# Nanobody variants against a mycobacterial C40 family peptidase

The target, a C40 family peptidase from Mycobacterium: MPPGRGGQAVQAALSKLGRPYVWGAKGPSAFDCSGLTGWAWRQAGVQLGPDTYTQVNQGVAVPPGEVRAGDLIFPKASYDGRGPGHVMLAISSTQVVHAPQTGDVVRIAPMPPGFIARRPVAT

The starting nanobody: EVKLVESGGGLVQPGGSLRLSCAASGFTVSTYHMAWYRQTPGKQRDLVADIHPDGEIAYGDSVKGRFTISRDNTKNTVYLQMNSLKPEDTAVYYCTAIDIATANFENIYMSWGQGTQVTVSS

This is the structural model for those sequences.
């Protein structure tokens, strides 16, 4: 059974495991945090904004207990005075994939303990 | 069935070398994303190295230039050559296979090995 758009986004992000984090990068060979989520969703035909502060307002709000593959995860610990400083892509209810920071690579990590979630939608 | 067996760990002095092996059965290593992770007690598993089906390779920042991942498709085995070992490399090393095209997102790991202990001390 083919995945939905969120599943397609996750498959795209997983194909980039190990690629370097580069500030401002938007793929296909390097990514920052919102660059990875943006690139992944574009492979599923959905355009996201260029940064975390835009992406946190896109799509529909998702209660934490309803997170599924492809949902955007904004850790509360990353919030600054403008909004979230980081974004991750949910693989499942328990795991995310993200580009974490300079010196690191696209990697799988546990779902953070506190977060805001958004589900991108077509159109 | 899918199985991964790590071997080659041990006790080694700083500056020494070890070669870890990850023998696979039930699938072909060249068709999956193969990775080495390591874990110290109380911490998350950290990416050490990975190799994509198309041959692209990445390393964790702390091991670049010292560790080399490779695969031998005739033996269906993935290797991690570890040179210039440091006490900070002490950990249990795990081999895994990830189905990067899966639709089963609740379990993206096809398998994990049991792990092999690497201890670097003088």
């Amino acid at each position: 059974m083919p995945p939905g758009r969120g599943g397609q986004a996750v498959q795209a992000a997983l194909s980039k495991l190990g690629r370097p984090y580069v500030w401002g990068a938007k793929g296909p060979s390097a990514f920052d945090c919102s660059g990875l989520t943006g690139w992944a969703w574009r492979q599923a035909g959905v355009q996201l904004g260029p940064d975390t502060y835009t992406q946190v307002n896109q799509g529909v709000a998702v209660p934490p207990g309803e997170v599924r593959a492809g949902d955007l995860i904004f850790p509360k610990a990353s919030y600054d005075g403008r909004g979230p400083g980081h974004v991750m892509l949910a693989i499942s209810s328990t795991q995310v994939v993200h580009a974490p920071q300079t010196g690191d690579v696209v990697r799988i990590a546990p779902m953070p303990p506190g977060f805001i979630a958004r589900r991108p939608v077509a159109t | 069935e899918v199985k991964l067996v790590e071997s080659g760990g041990g006790l080694v002095q700083p500056g020494g070398s070890l070669r870890l092996s990850c023998a696979a059965s039930g699938f072909t290593v060249s068709t999956y994303h193969m990775a080495w992770y390591r874990q110290t007690p109380g911490k998350q598993r950290d990416l050490v190295a990975d190799i994509h089906p198309d041959g692209e390779i990445a390393y964790g920042d702390s091991v670049k230039g010292r560790f080399t991942i490779s695969r031998d498709n005739t033996k269906n085995t993935v290797y991690l050559q570890m040179n210039s070992l440091k006490p900070e490399d002490t950990a249990v090393y795990y081999c895994t296979a990830i189905d990067i095209a899966t639709a089963n997102f609740e379990n993206i790991y096809m398998s994990w090995g049991q792990g092999t202990q690497v201890t670097v001390s003088s």

The target site spans helical residues G7, V10, Q11, L14 and S15, the L17–R19 loop, and nearby loops and strands carrying A69, I91 and V105. Both chains are numbered sequentially, without an antibody scheme.

All structures and outcomes here are computed rather than measured, and may be mistaken. Each round mutates the baseline, the best nanobody so far.

## Around the target's L17–R19 loop

Binder H33, in CDR1, rests against target L17. What does H to P at position 33 do?

Prediction: The variant underperforms in silico and is dropped. No reliable pose emerges; proline may distort the backbone or cover L17 poorly.

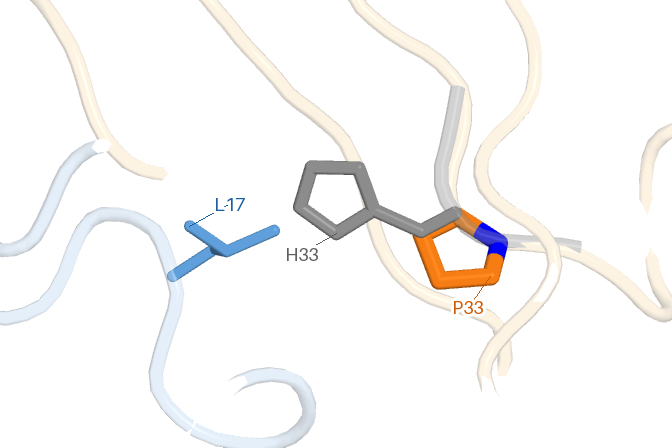
H to P at position 33, overlaid on the earlier pose, with the old side chain gray, the new one orange and target L17 blue. Only one of the repeated predictions is pictured each time, with dashes for its possible hydrogen bonds; the description keeps to bonds found in a majority of the models.

What about H to Y at position 33, beside the same leucine?

Prediction: Predicted binding is greatly improved, and Y33 enters the baseline. It still meets target L17, which the larger ring may cover better. Framework Q44 and R45 gain hydrogen bonds to target D104 and R107, while some packing on target S15, G18 and R19 is lost.

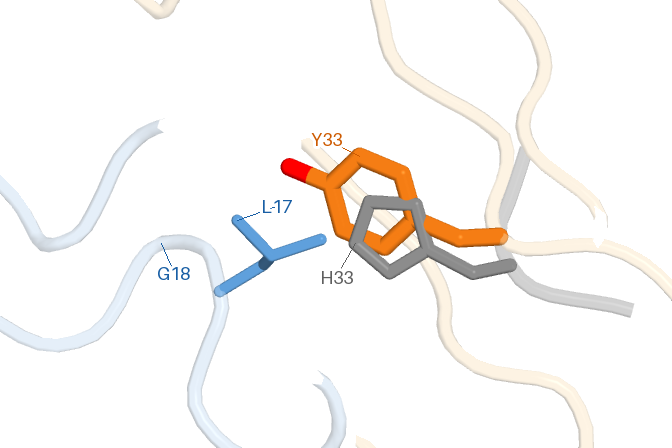
H to Y at position 33, with target L17 and G18.

Binder D50, in CDR2, forms a salt bridge with target R19. How does D to E at position 50 fare?

Prediction: A large predicted loss follows, so D50 stays. The complex cannot be modelled confidently. Since the charge is the same, the extra length probably fits badly.

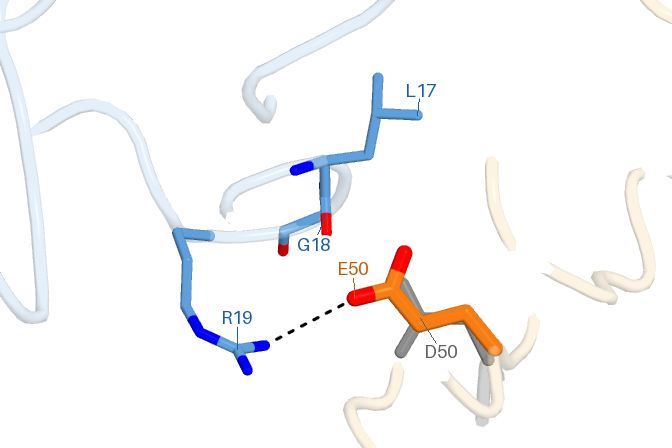
D to E at position 50, with target L17, G18 and R19.

## The target's helix and its neighbours

Binder H52 touches target S15 and L17 and hydrogen-bonds to R19 and the L17 backbone. Binder F105, in CDR3, sits among target G7, V10, Q11, A69 and I91. What follows H to L at position 52 with F to A at position 105?

Prediction: This is expected to be a much weaker binder and is set aside. It has no dependable pose. Lost hydrogen bonds, lost ring packing or both could be responsible.

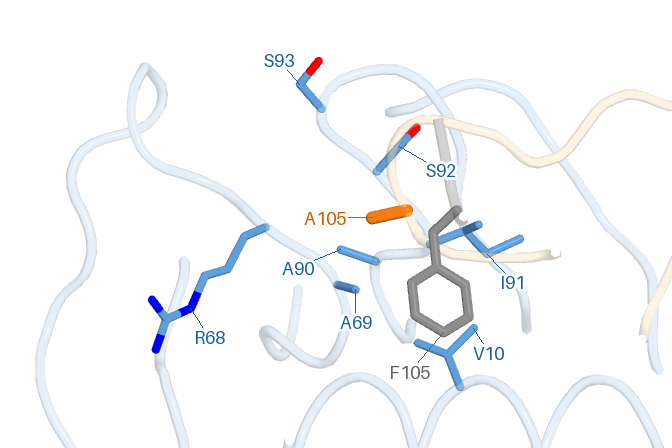
F to A at position 105, overlaid on the earlier pose near target V10, A69 and I91.

Binder I108 contacts target I91 and hydrogen-bonds through its backbone to target Q95, which binder Y109 grazes. What comes of I to V at position 108 with Y to K at position 109?

Prediction: The pair outperforms the baseline in silico, and both are kept. V108 still meets target I91, while K109 has no lasting partner. The contacts do not explain the gain, and neither mutation can be credited alone.

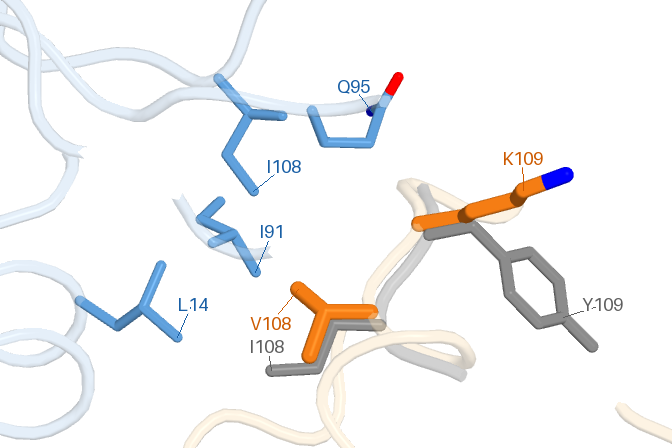
I to V at position 108 and Y to K at position 109, with target L14, I91, Q95 and I108.

Binder I98 leans on the target's I108. What does I to V at position 98 change?

Prediction: Predicted binding is improved, and V98 is carried forward. It touches both L17 and I108 of the target, suggesting that the shorter side chain fits better between them.

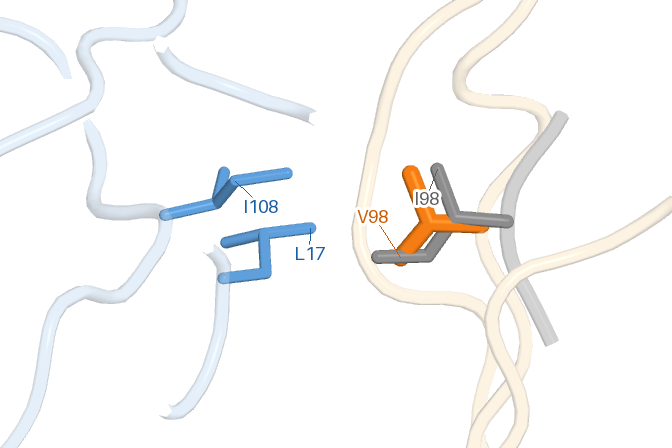
I to V at position 98, with target L17 and I108.

Binder A103 skims target Q11, and binder V108 lies against target L14 and I91. What about A to L at position 103 with V to L at position 108?

Prediction: Predicted binding is essentially unchanged, and the baseline stands. L103 reaches target P3; L108 keeps target I91 and adds a backbone hydrogen bond to Q95. Losses elsewhere, including binder T102's bond to target Q11, may offset the new contacts.

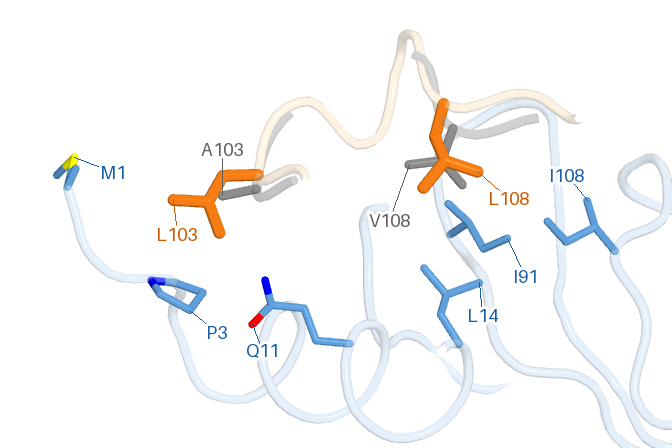
A to L at position 103 and V to L at position 108, near target P3, Q11, L14 and I91.

## CDR2 beside target R19

Binder A58 only brushes target R19. How does A to V at position 58 compare?

Prediction: It performs about equally in silico and is not adopted. V58 nestles against target G18 and R19. That arginine gains a salt bridge to binder E56 but loses its bonds to D50 and H52, plausibly an even trade.

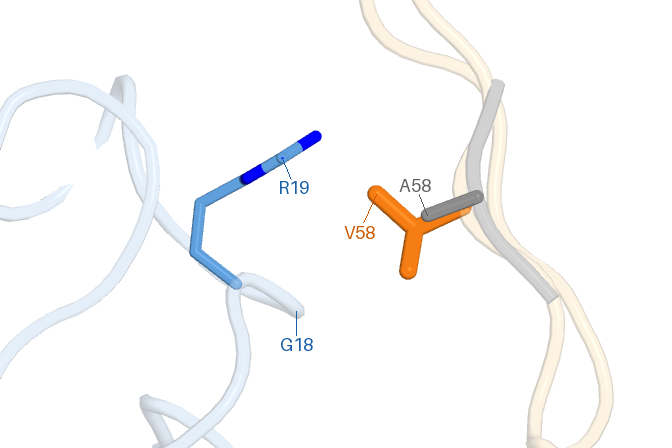
A to V at position 58, with target G18 and R19.

## CDR3 along the helix

Binder F105 is surrounded by target P3, G7, V10, Q11, A69 and I91. What happens with F to H at position 105?

Prediction: Predicted binding is sharply reduced, so F105 remains. Histidine occupies the same pocket without contacting target P3 or Q11, and binder A101 loses its bond to Q11. A smaller, polar ring probably suits this largely nonpolar pocket poorly.

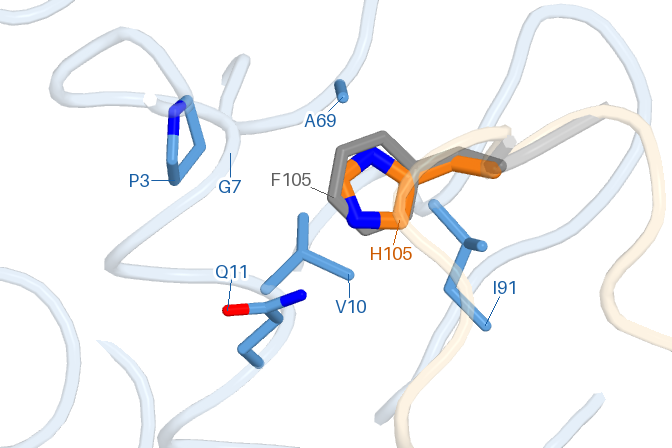
F to H at position 105, with target P3, G7, V10, Q11, A69 and I91.

Binder V108 covers target L14 and I91. What is the effect of V to E at position 108?

Prediction: The variant heavily underperforms in silico and is discarded. No convincing pose is found, perhaps because burying a charge against these hydrophobic residues is costly.

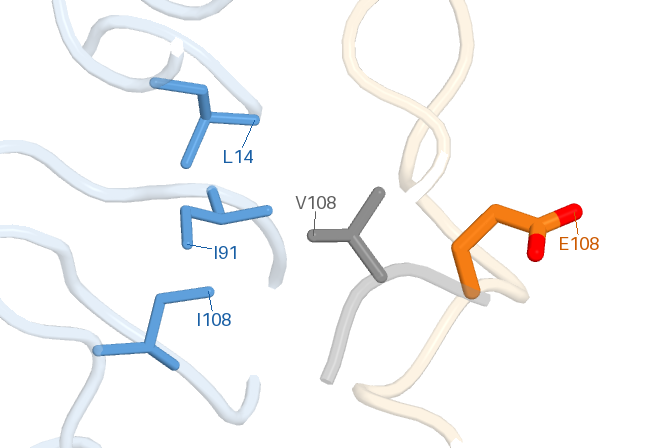
V to E at position 108, with target L14, I91 and I108.

The backbone of binder T102 hydrogen-bonds to target Q11. What does T to P at position 102 do?

Prediction: Modelled binding hardly shifts, and T102 is retained. Proline, which lacks an amide hydrogen, only grazes Q11, and binder A101's bond disappears too. These bonds may therefore contribute little.

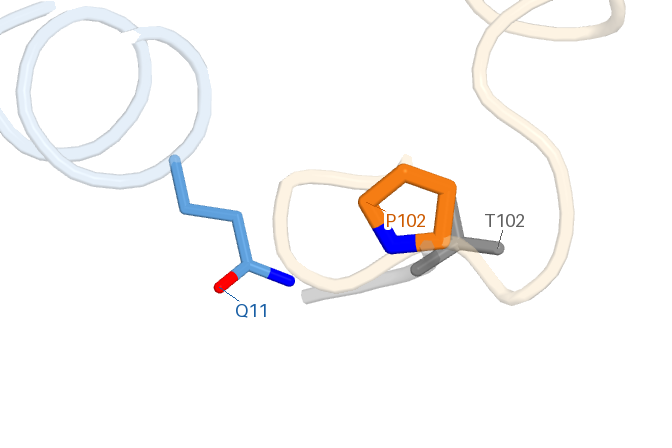
T to P at position 102, with target Q11.

## Across the rim and core

Binder I57 makes glancing contact with target R19. What about I to T at position 57?

Prediction: There is no clear predicted gain or loss, and the baseline holds. T57 has no persistent target contact, consistent with a peripheral position.

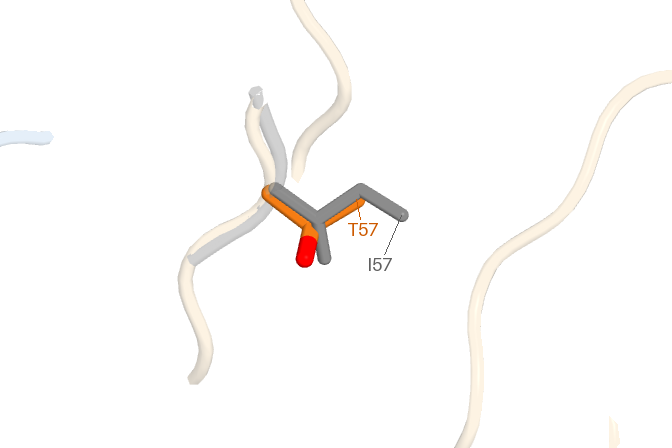
I to T at position 57, with no target residue near enough to draw.

Binder Y33 meets target L17, and F105 fills the pocket by target V10. How does Y to I at position 33 fare with F to L at position 105?

Prediction: A far weaker binder is expected, and neither is kept. I33 still touches target L17, but L105 loses target P3, Q11 and I91, and binder H52 loses its packing. Removing either aromatic ring could contribute.

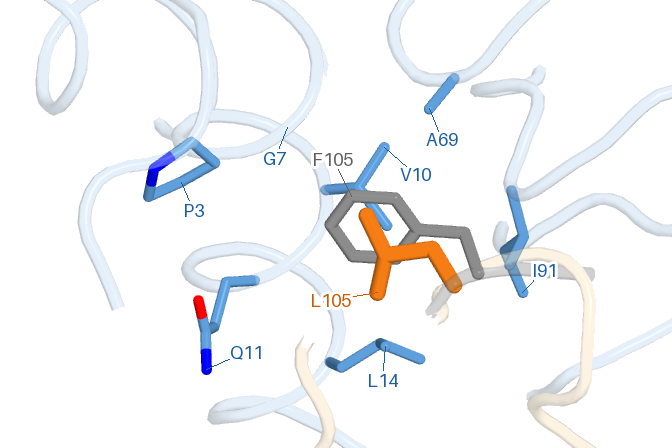
F to L at position 105, near target G7, V10, A69 and I91.

Binder I57 lightly touches target R19, as binder E106 does target S92 and S93. What follows I to W at position 57 with E to Y at position 106?

Prediction: The predicted loss is large, leaving the baseline in place. Neither ring gains a firm contact, while CDR3 loses its backbone bonds to target Q11 and F105's contact with target A69. Added bulk may displace the loop, though the mutations' effects cannot be separated.

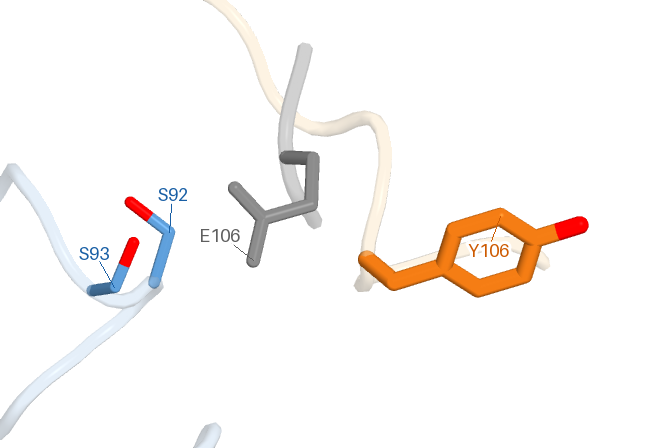
E to Y at position 106, with target S92 and S93.

Binder I100 rests on target L14, near the pocket holding F105. What comes of I to F at position 100 with F to S at position 105?

Prediction: Predicted binding falls steeply, and both are rejected. F100 contacts target L14 and S15, but S105 scarcely reaches the pocket walls. The vacated pocket is the likely cause, although F100 is not tested alone.

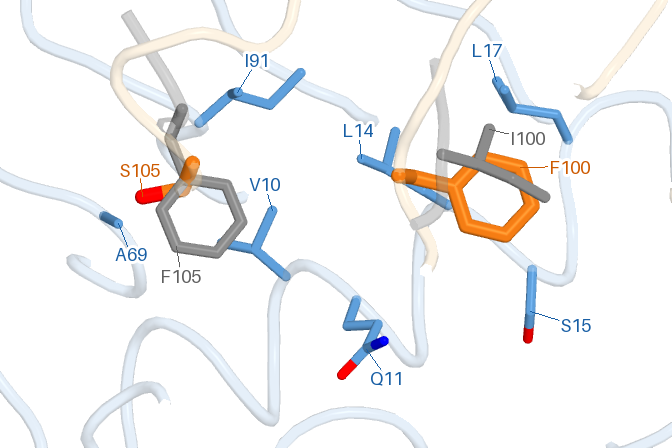
I to F at position 100 and F to S at position 105, near target V10, L14, S15 and I91.

## The whole interface

The best design carries Y33, V98, V108 and K109, and far outperforms the start in silico: EVKLVESGGGLVQPGGSLRLSCAASGFTVSTYYMAWYRQTPGKQRDLVADIHPDGEIAYGDSVKGRFTISRDNTKNTVYLQMNSLKPEDTAVYYCTAVDIATANFENVKMSWGQGTQVTVSS

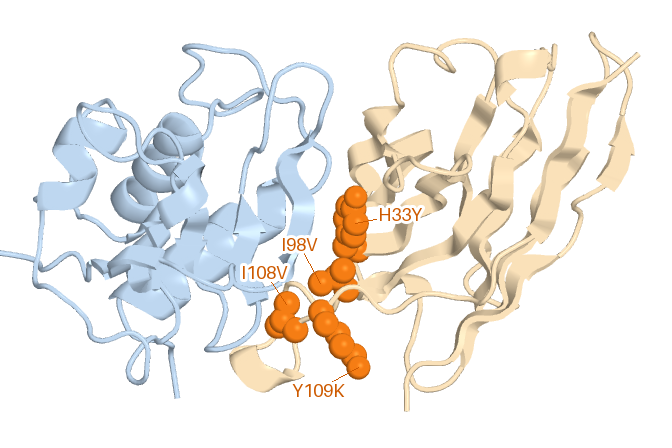
The final complex, with the target pale blue, the binder pale orange and side chains that differ from the start as orange spheres.

What does this target want from a binder?

The predictions favor aromatic rings at two binder positions: Y33 against target L17, and F105 in the pocket around target V10, A69 and I91. Aliphatic residues at binder positions 98, 100 and 108 cover the hydrophobic surface of target L14, L17, I91 and I108. Binder D50 and H52 supply polar partners for target R19, while framework Q44 and R45 bond to target D104 and R107.

The modelled interface tolerates T57, V58, P102 and the L103–L108 pair in the binder, without benefit. The predictions argue against proline at 33, a longer acid at 50, a negative charge at 108, bulky rings at 57 and 106 together, and smaller or more polar replacements for F105.